Q: What chemical problem does this site pose for a binder?

A: The target is a DUF211 domain-containing protein from Thermoprotei, possibly just one domain of it. The site is mostly helical and rich in acidic side chains, with an arginine, an asparagine and several nonpolar residues among them. A binder has to cover the greasy parts without stranding charges away from water. Every structure and outcome here is computed, not measured.

Q: The binder is a nanobody, and both chains are numbered sequentially, without an antibody scheme.

Target: MIKRLVLDVLIPIKGPSIVDIAENLSRVKGVNAVNITVKEVDVETQNIIVVIEGENIDFGETRVLIEELGGVIHSVDQVVAGKKIVEVPREIYEEL

Starting nanobody: QVQLQESGGGLVQAGGSLKLSCTASGLTSPVIYMGWFRQIARKKREFVASIRVVLGDTNYLDSVKGRFIISRDDAKNTLYLQMNSLKPEDTAVYYCAAMPLKGDPGDTESYDYWGQGTQVTVSS

Computed backbone of the complex, before any changes:
């Protein structure tokens, strides 16, 4: 049961906005919240970090919807699955 | 301003065919689904067919499956409904609709944009 996804996504400057992407992702079954943060902006593209939290998130539908909206998932940076969220311990986080 | 414009309705004999068109203009946001709905007087709009714009997935009302074909021309931003083997019970006003935010393709409340409708009348 996926509770959190953290995705590194590339989107074109011309196309759906991060607002469009966030609103659509929030409607995916199992999604409770979406945060999109711009990491880097280039002439033609934006690199964004997409954080999705919820209950039993459908990764397949999430991926498909991002791709429909013109995004390319560069990497899946974090997955939290199970009955509860386990955070990265402070000792490990500070070494990262 | 978003506008959907249906055309191609009319009077046809039972067993005949019609092709409906819907042109879209003024869309500033992506559209996830487009669909056709129909309404017999004083009844709720009934789902007929939908297409997932990018992926091409289609869904049909059971009673029209195999007779109606939904399709889309991306270059012309035009939605079509080919209606074959028409029956008197297919008589209705047909509406084109567009869904900018993900929802259930069979649910009228998931569609934000609607055309004015085109009358299809099938005589026995």
């Amino acid at each position: 049961m996926i509770k959190r996804l953290v995705l590194d996504v590339l989107i074109p400057i011309k196309g759906p906005s991060i607002v469009d992407i966030a609103e659509n992702l929030s409607r995916v079954k199992g999604v409770n919240a979406v945060n999109i943060t711009v990491k880097e902006v280039d002439v033609e593209t934006q690199n964004i970090i997409v954080v999705i939290e919820g209950e039993n998130i459908d990764f397949g539908e999430t991926r498909v919807l991002i791709e429909e909206l013109g995004g390319v998932i560069h990497s899946v940076d974090q997955v939290v699955a199970g009955k509860k969220i386990v955070e990265v311990p402070r000792e490990i986080y500070e070494e990262l | 301003q978003v506008q959907l414009q249906e055309s191609g309705g009319g009077l046809v004999q039972a067993g005949g065919s019609l092709k409906l068109s819907c042109t879209a203009s003024g869309l500033t946001s992506p559209v996830i689904y487009m669909g056709w709905f129909r309404q017999i007087a004083r009844k709720k709009r009934e789902f007929v067919a939908s297409i997932r714009v990018v992926l091409g997935d289609t869904n049909y009302l059971d009673s029209v499956k195999g007779r109606f074909i939904i399709s889309r021309d991306d270059a012309k931003n035009t939605l079509y409904l080919q209606m074959n083997s028409l029956k008197p019970e297919d008589t209705a006003v047909y509406y084109c609709a567009a869904m900018p935010l993900k929802g259930d393709p069979g649910d009228t409340e998931s569609y934000d944009y609607w055309g004015q409708g085109t009358q299809v009348t099938v005589s026995s």

Does the I32L, K102D variant weaken or strengthen association with the target?

A: It is predicted to weaken it. The mutations reshape a nonpolar side chain in the binder's CDR1 and reverse a charge in CDR3. Neither the starting design nor the variant docks convincingly, so contacts cannot explain the difference.

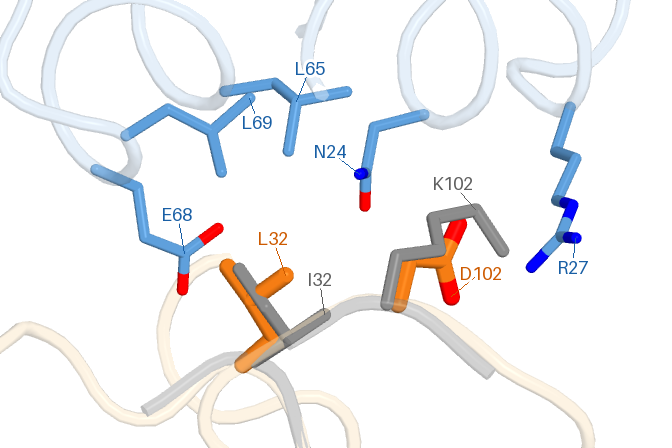
K102D and I32L near target N24, R27, L65, E68 and L69, with the parent laid onto the variant's pose, old side chains gray, new ones orange and target residues blue. Only one of the repeated predictions is pictured each time, with dashes for its possible hydrogen bonds; some don't hold up in repeat predictions, and the text doesn't count them.

Q: Does I32T with R52L and L55R give better affinity than the parent has?

A: No, poorer predicted affinity. CDR1 gains a hydroxyl and CDR2 has its arginine moved, but there is still no reliable pose to interpret. The starting design remains the parent.

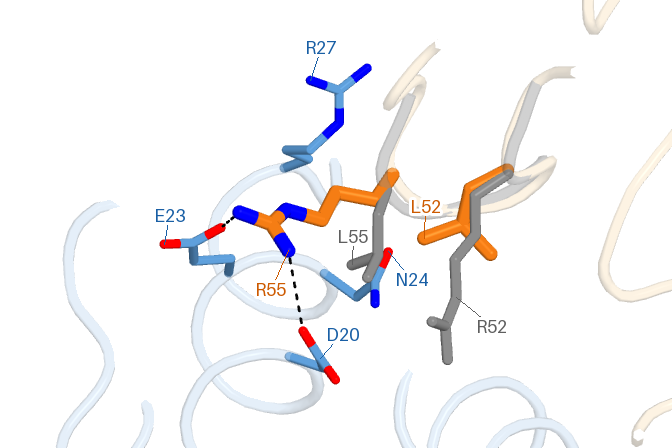
L55R and R52L near target D20, E23, N24 and R27, with the parent laid onto the variant's pose.

Q: Can V54H, P100V and L101F be regarded as beneficial for engaging the target?

A: Yes, highly beneficial in the prediction, and this becomes the parent. A defined pose appears. In CDR2, H54 rests against target E68. In CDR3, F101 lies against target D20, E23 and R27, with a backbone hydrogen bond to R27, while V100 makes one to N24. An aromatic ring may suit the carbon stems of these charged residues, and replacing proline frees the backbone, but the credit belongs to the set.

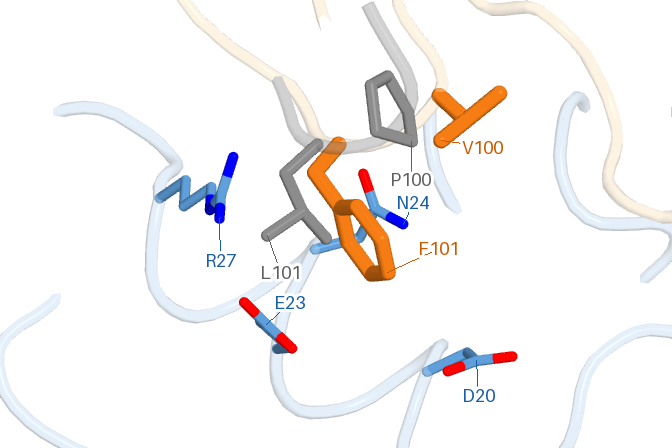
L101F and P100V beside target D20, E23, N24 and R27.

Q: How do S29Q, P30Y and F101L rate as a modification?

A: Very harmful, most likely. In the parent's CDR1, S29 has no lasting contact, but P30 nestles against target P16 and L69. Tyrosine may be too large there, and leucine at 101 gives up the ring that lies along target R27. The model can no longer place the binder with confidence.

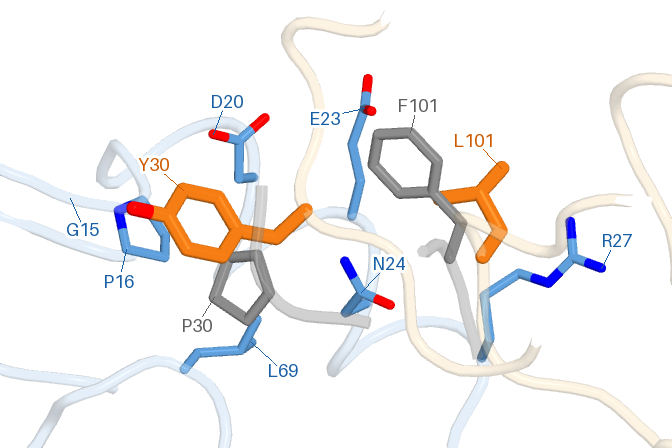
F101L and P30Y near target P16, D20, E23, R27 and L69.

Q: What effect do S29N, R52S and F101Y have on affinity?

A: Predicted affinity falls sharply, and the pose becomes uncertain. The parent's R52, in CDR2, forms salt bridges with target E61 and E68, which a short, neutral serine cannot do. That is a plausible cause, though the new amide at 29 and hydroxyl at 101 may contribute.

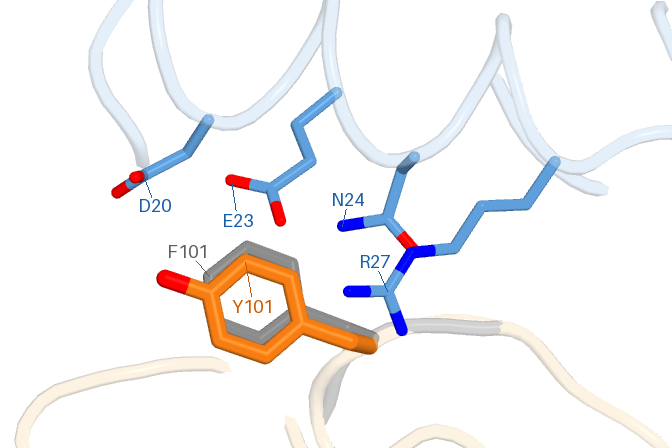
F101Y laid onto the parent's pose, near target D20, E23, N24 and R27.

Q: Can you tell whether R52Y, L55Y and F101W damage the interface?

A: Yes, modelled binding suffers badly, with no dependable pose. Tyrosine at 52 has no charge to offer the target's glutamates. Larger rings also replace L55, which touches target V64, and F101, so crowding is another possibility.

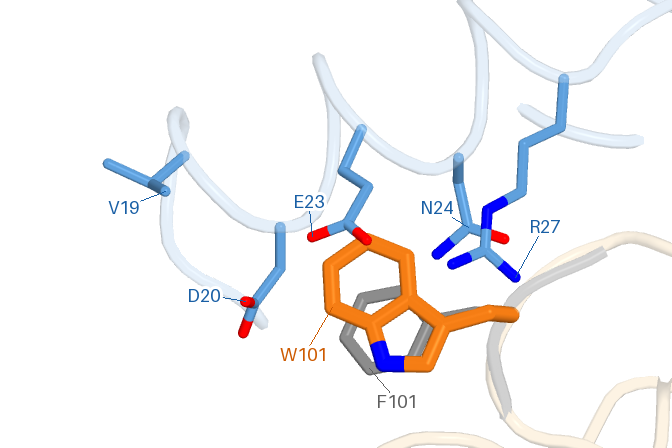
F101W laid onto the parent's pose, near target V19, D20, E23, N24 and R27.

Q: Does the R52E, K102Q variant strengthen or weaken the association?

A: It weakens it greatly in the prediction. The parent's K102 pairs with target E61, touches L65 and makes a backbone hydrogen bond to N24. Glutamine removes that charge, while E52 would put an acid opposite target E61 and E68. Repulsion could explain why no clear pose survives.

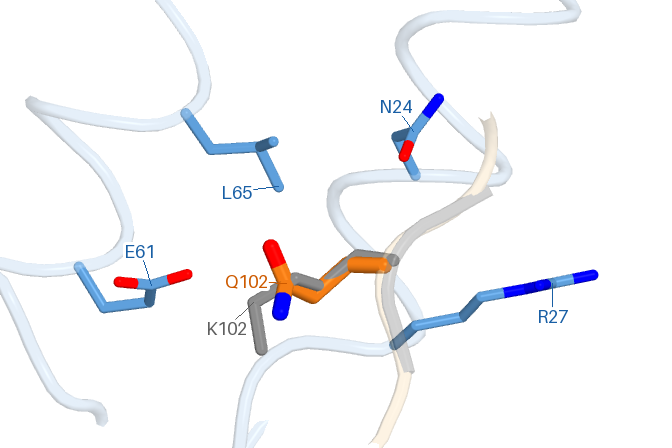
K102Q laid onto the parent's pose, near target N24, R27, E61 and L65.

Q: Do R52H, V100N and F101K improve on the parent's affinity?

A: No, predicted affinity is far poorer, and the docking is unresolved. Histidine is shorter than arginine and mostly neutral, and lysine at 101 would bring a positive charge near target R27. V100 bonds to target N24 through the backbone, so the effect of asparagine is harder to read.

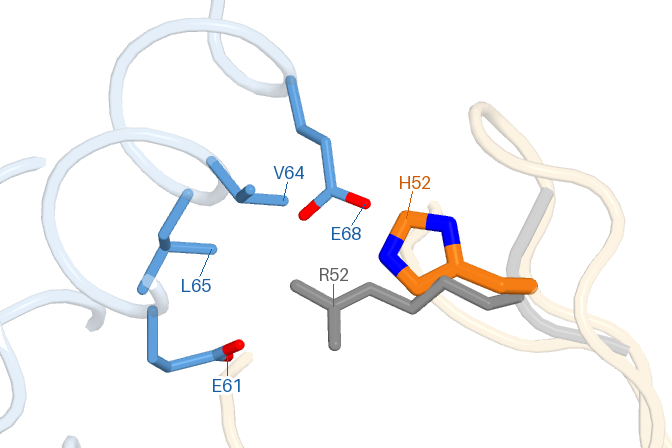
R52H laid onto the parent's pose, near target E61, V64, L65 and E68.

Q: Are H54K and K102L beneficial for engagement?

A: Yes, they are predicted to be, and both are carried forward. K54 leans on target E68 as histidine did. L102 gives up the salt bridge to target E61 but keeps the contact with L65 and the backbone bond to N24. It also packs against target R27 and V28 and adds a backbone bond to R27. This suggests that the spot suits a nonpolar side chain, although K54 may share the credit.

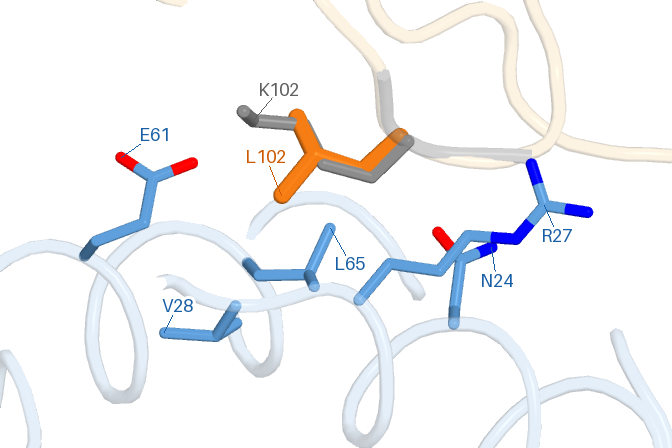
K102L among target N24, R27, V28, E61 and L65.

Q: How would you rate S29L, K54R and L102I?

A: Beneficial, most likely, and this is the new parent. L29 reaches target P16 and D20, where serine made no sustained contact. R54 stays against target E68 and adds packing and a salt bridge with E67, while the binder's I32 now meets E68 too. I102 keeps leucine's packing partners and the bond to target N24. The backbone bonds from 101 and 102 to target R27 are lost, as is F101's contact with D20, so the new contacts apparently outweigh these losses.

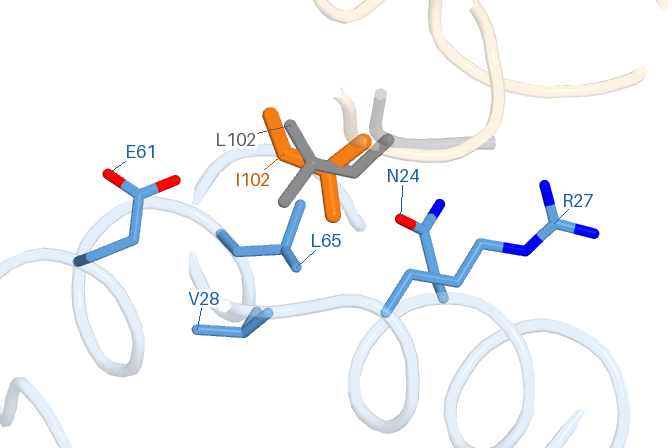
L102I among target N24, R27, V28, E61 and L65.

Q: How do R52A, R54Y and L55F affect affinity?

A: Computed affinity drops steeply, leaving no trustworthy pose. CDR2 loses the arginines that pair with target E61, E67 and E68, and a bulkier ring replaces the leucine against V64. Losing positive charge opposite this acidic helix is the simplest reading.

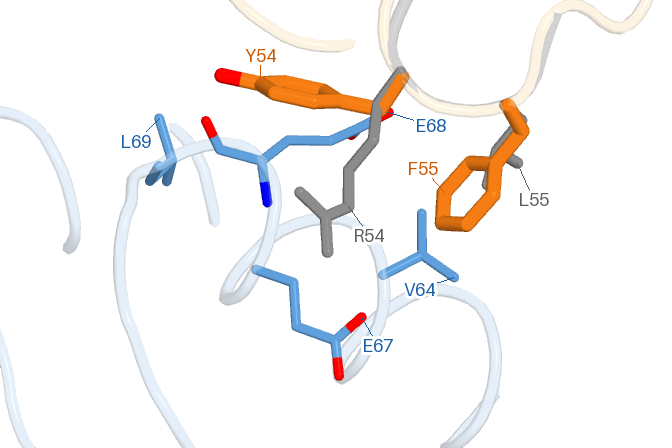
R54Y and L55F laid onto the parent's pose, near target V64, E67, E68 and L69.

Q: Do P30L, L55M and F101Y damage the interface?

A: Yes, predicted binding suffers greatly, although the pose holds. L30 still touches target P16 and L69, and M55 still touches V64. Y101 keeps phenylalanine's packing against target E23, N24 and R27 and adds a hydrogen bond to D20. Only the contact between binder I32 and target E68 disappears, which hardly explains so large a drop. An extra hydrogen bond is no guarantee of a better design.

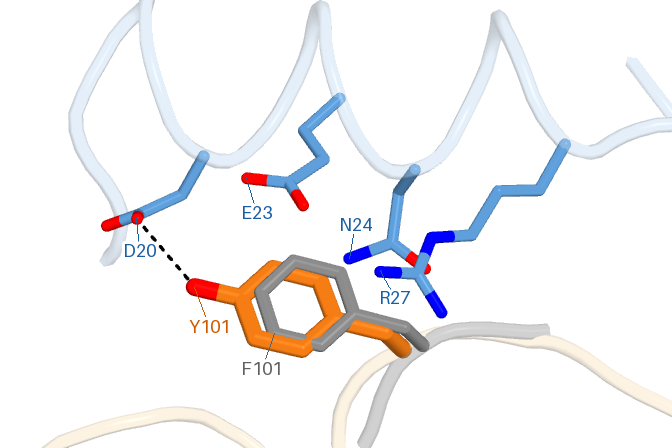
F101Y beside target D20, E23, N24 and R27.

Q: Is the association weaker or stronger with F101Y and I102P?

A: Much weaker, according to the model, which finds no settled pose. The parent's I102 covers target R27, V28 and L65 and makes a backbone bond to N24. Proline has less reach, lacks a backbone NH and constrains the loop, so it could disturb both roles. The tyrosine may add to the cost.

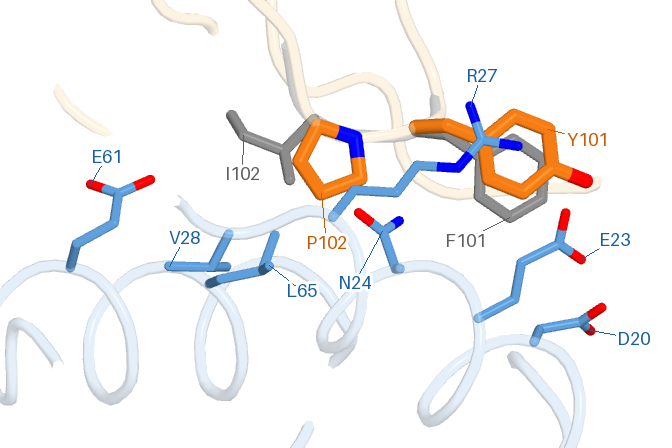
I102P and F101Y laid onto the parent's pose, near target D20, E23, N24, R27, V28 and L65.

Q: Do P30T, R52K and R54N give better affinity than the parent has?

A: No, far poorer predicted affinity, with the binder's placement in doubt. Threonine brings a polar group toward target P16 and L69, and asparagine cannot form R54's salt bridge to target E67. Lysine keeps the charge at 52 but lacks arginine's broad, forked tip. Whether it would serve on its own remains open.

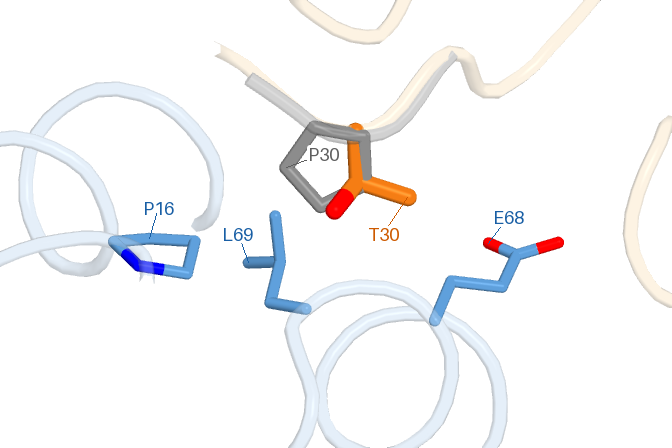
P30T laid onto the parent's pose, near target P16, E68 and L69.

Q: Can R52D, L55I and F101W be considered beneficial?

A: No, they are predicted to be very detrimental, and no firm pose emerges. Aspartate would face target E61 and E68 with a like charge. That could be enough, so little can be concluded about isoleucine against target V64 or tryptophan against R27.

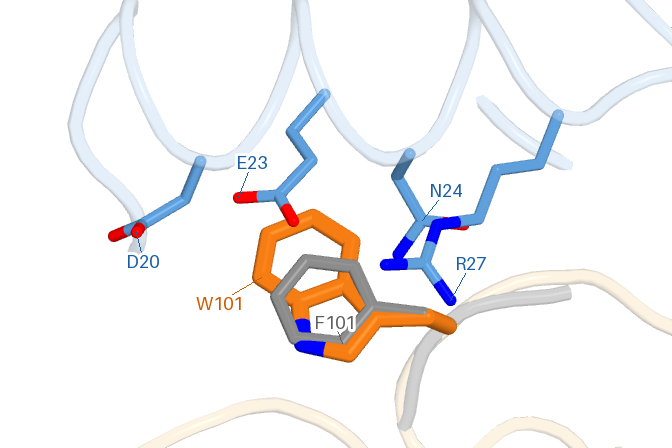
F101W laid onto the parent's pose, near target D20, E23, N24 and R27.

Q: How do R52A and I102S rate?

A: Severely harmful, most likely, with no credible docking. Alanine cannot bridge target E61 and E68, and a small, polar serine would leave V28 and L65 less covered. Either loss could matter.

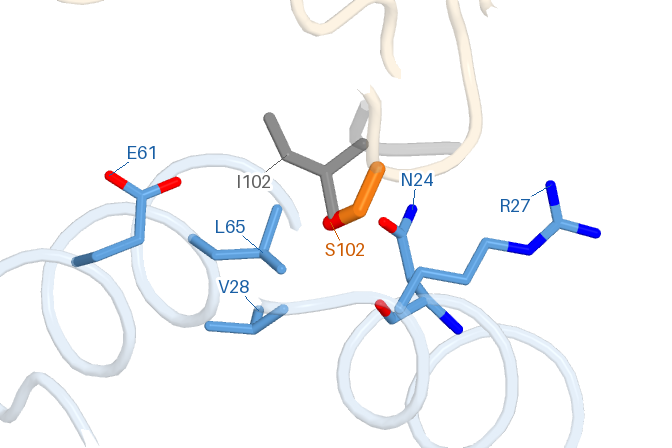
I102S laid onto the parent's pose, near target N24, R27, V28, E61 and L65.

Q: Which design comes out best overall?

A: The one carrying S29L, V54R, P100V, L101F and K102I. It has a confidently modelled interface and is predicted to bind far better than the start.

Its sequence: QVQLQESGGGLVQAGGSLKLSCTASGLTLPVIYMGWFRQIARKKREFVASIRVRLGDTNYLDSVKGRFIISRDDAKNTLYLQMNSLKPEDTAVYYCAAMVFIGDPGDTESYDYWGQGTQVTVSS

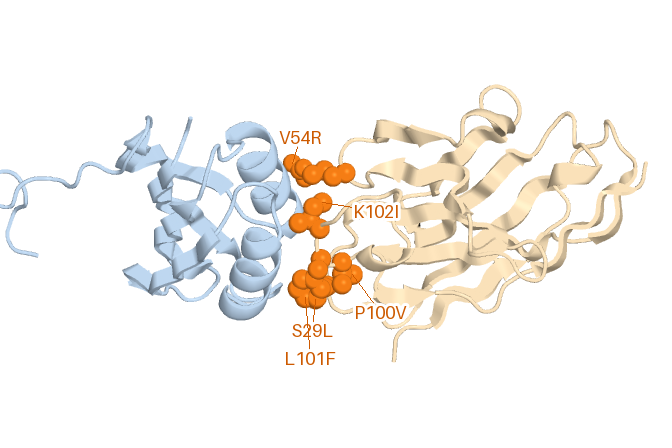
The whole final complex, with the target pale blue, the binder pale orange and side chains that differ from the start as orange spheres.

Q: What does this target want from a binder?

A: The predictions favor positive charge in CDR2, with R52 pairing with target E61 and E68, and R54 with E67. In CDR3 they favor phenylalanine at 101 against target E23, N24 and R27, a branched nonpolar residue at 102 over V28 and L65, and backbone hydrogen bonds from 100 and 102 to N24. Nonpolar side chains complete the interface: L29 against target P16 and D20, P30 against P16 and L69, I32 against L65 and E68, and L55 against V64.

They argue against replacing R52, P30, L55 or F101, and against proline or a small polar residue at 102. Every variant that changes R52 fares worse, even with lysine. Since mutations always come in groups, these preferences are inferences, and no single residue's contribution is isolated.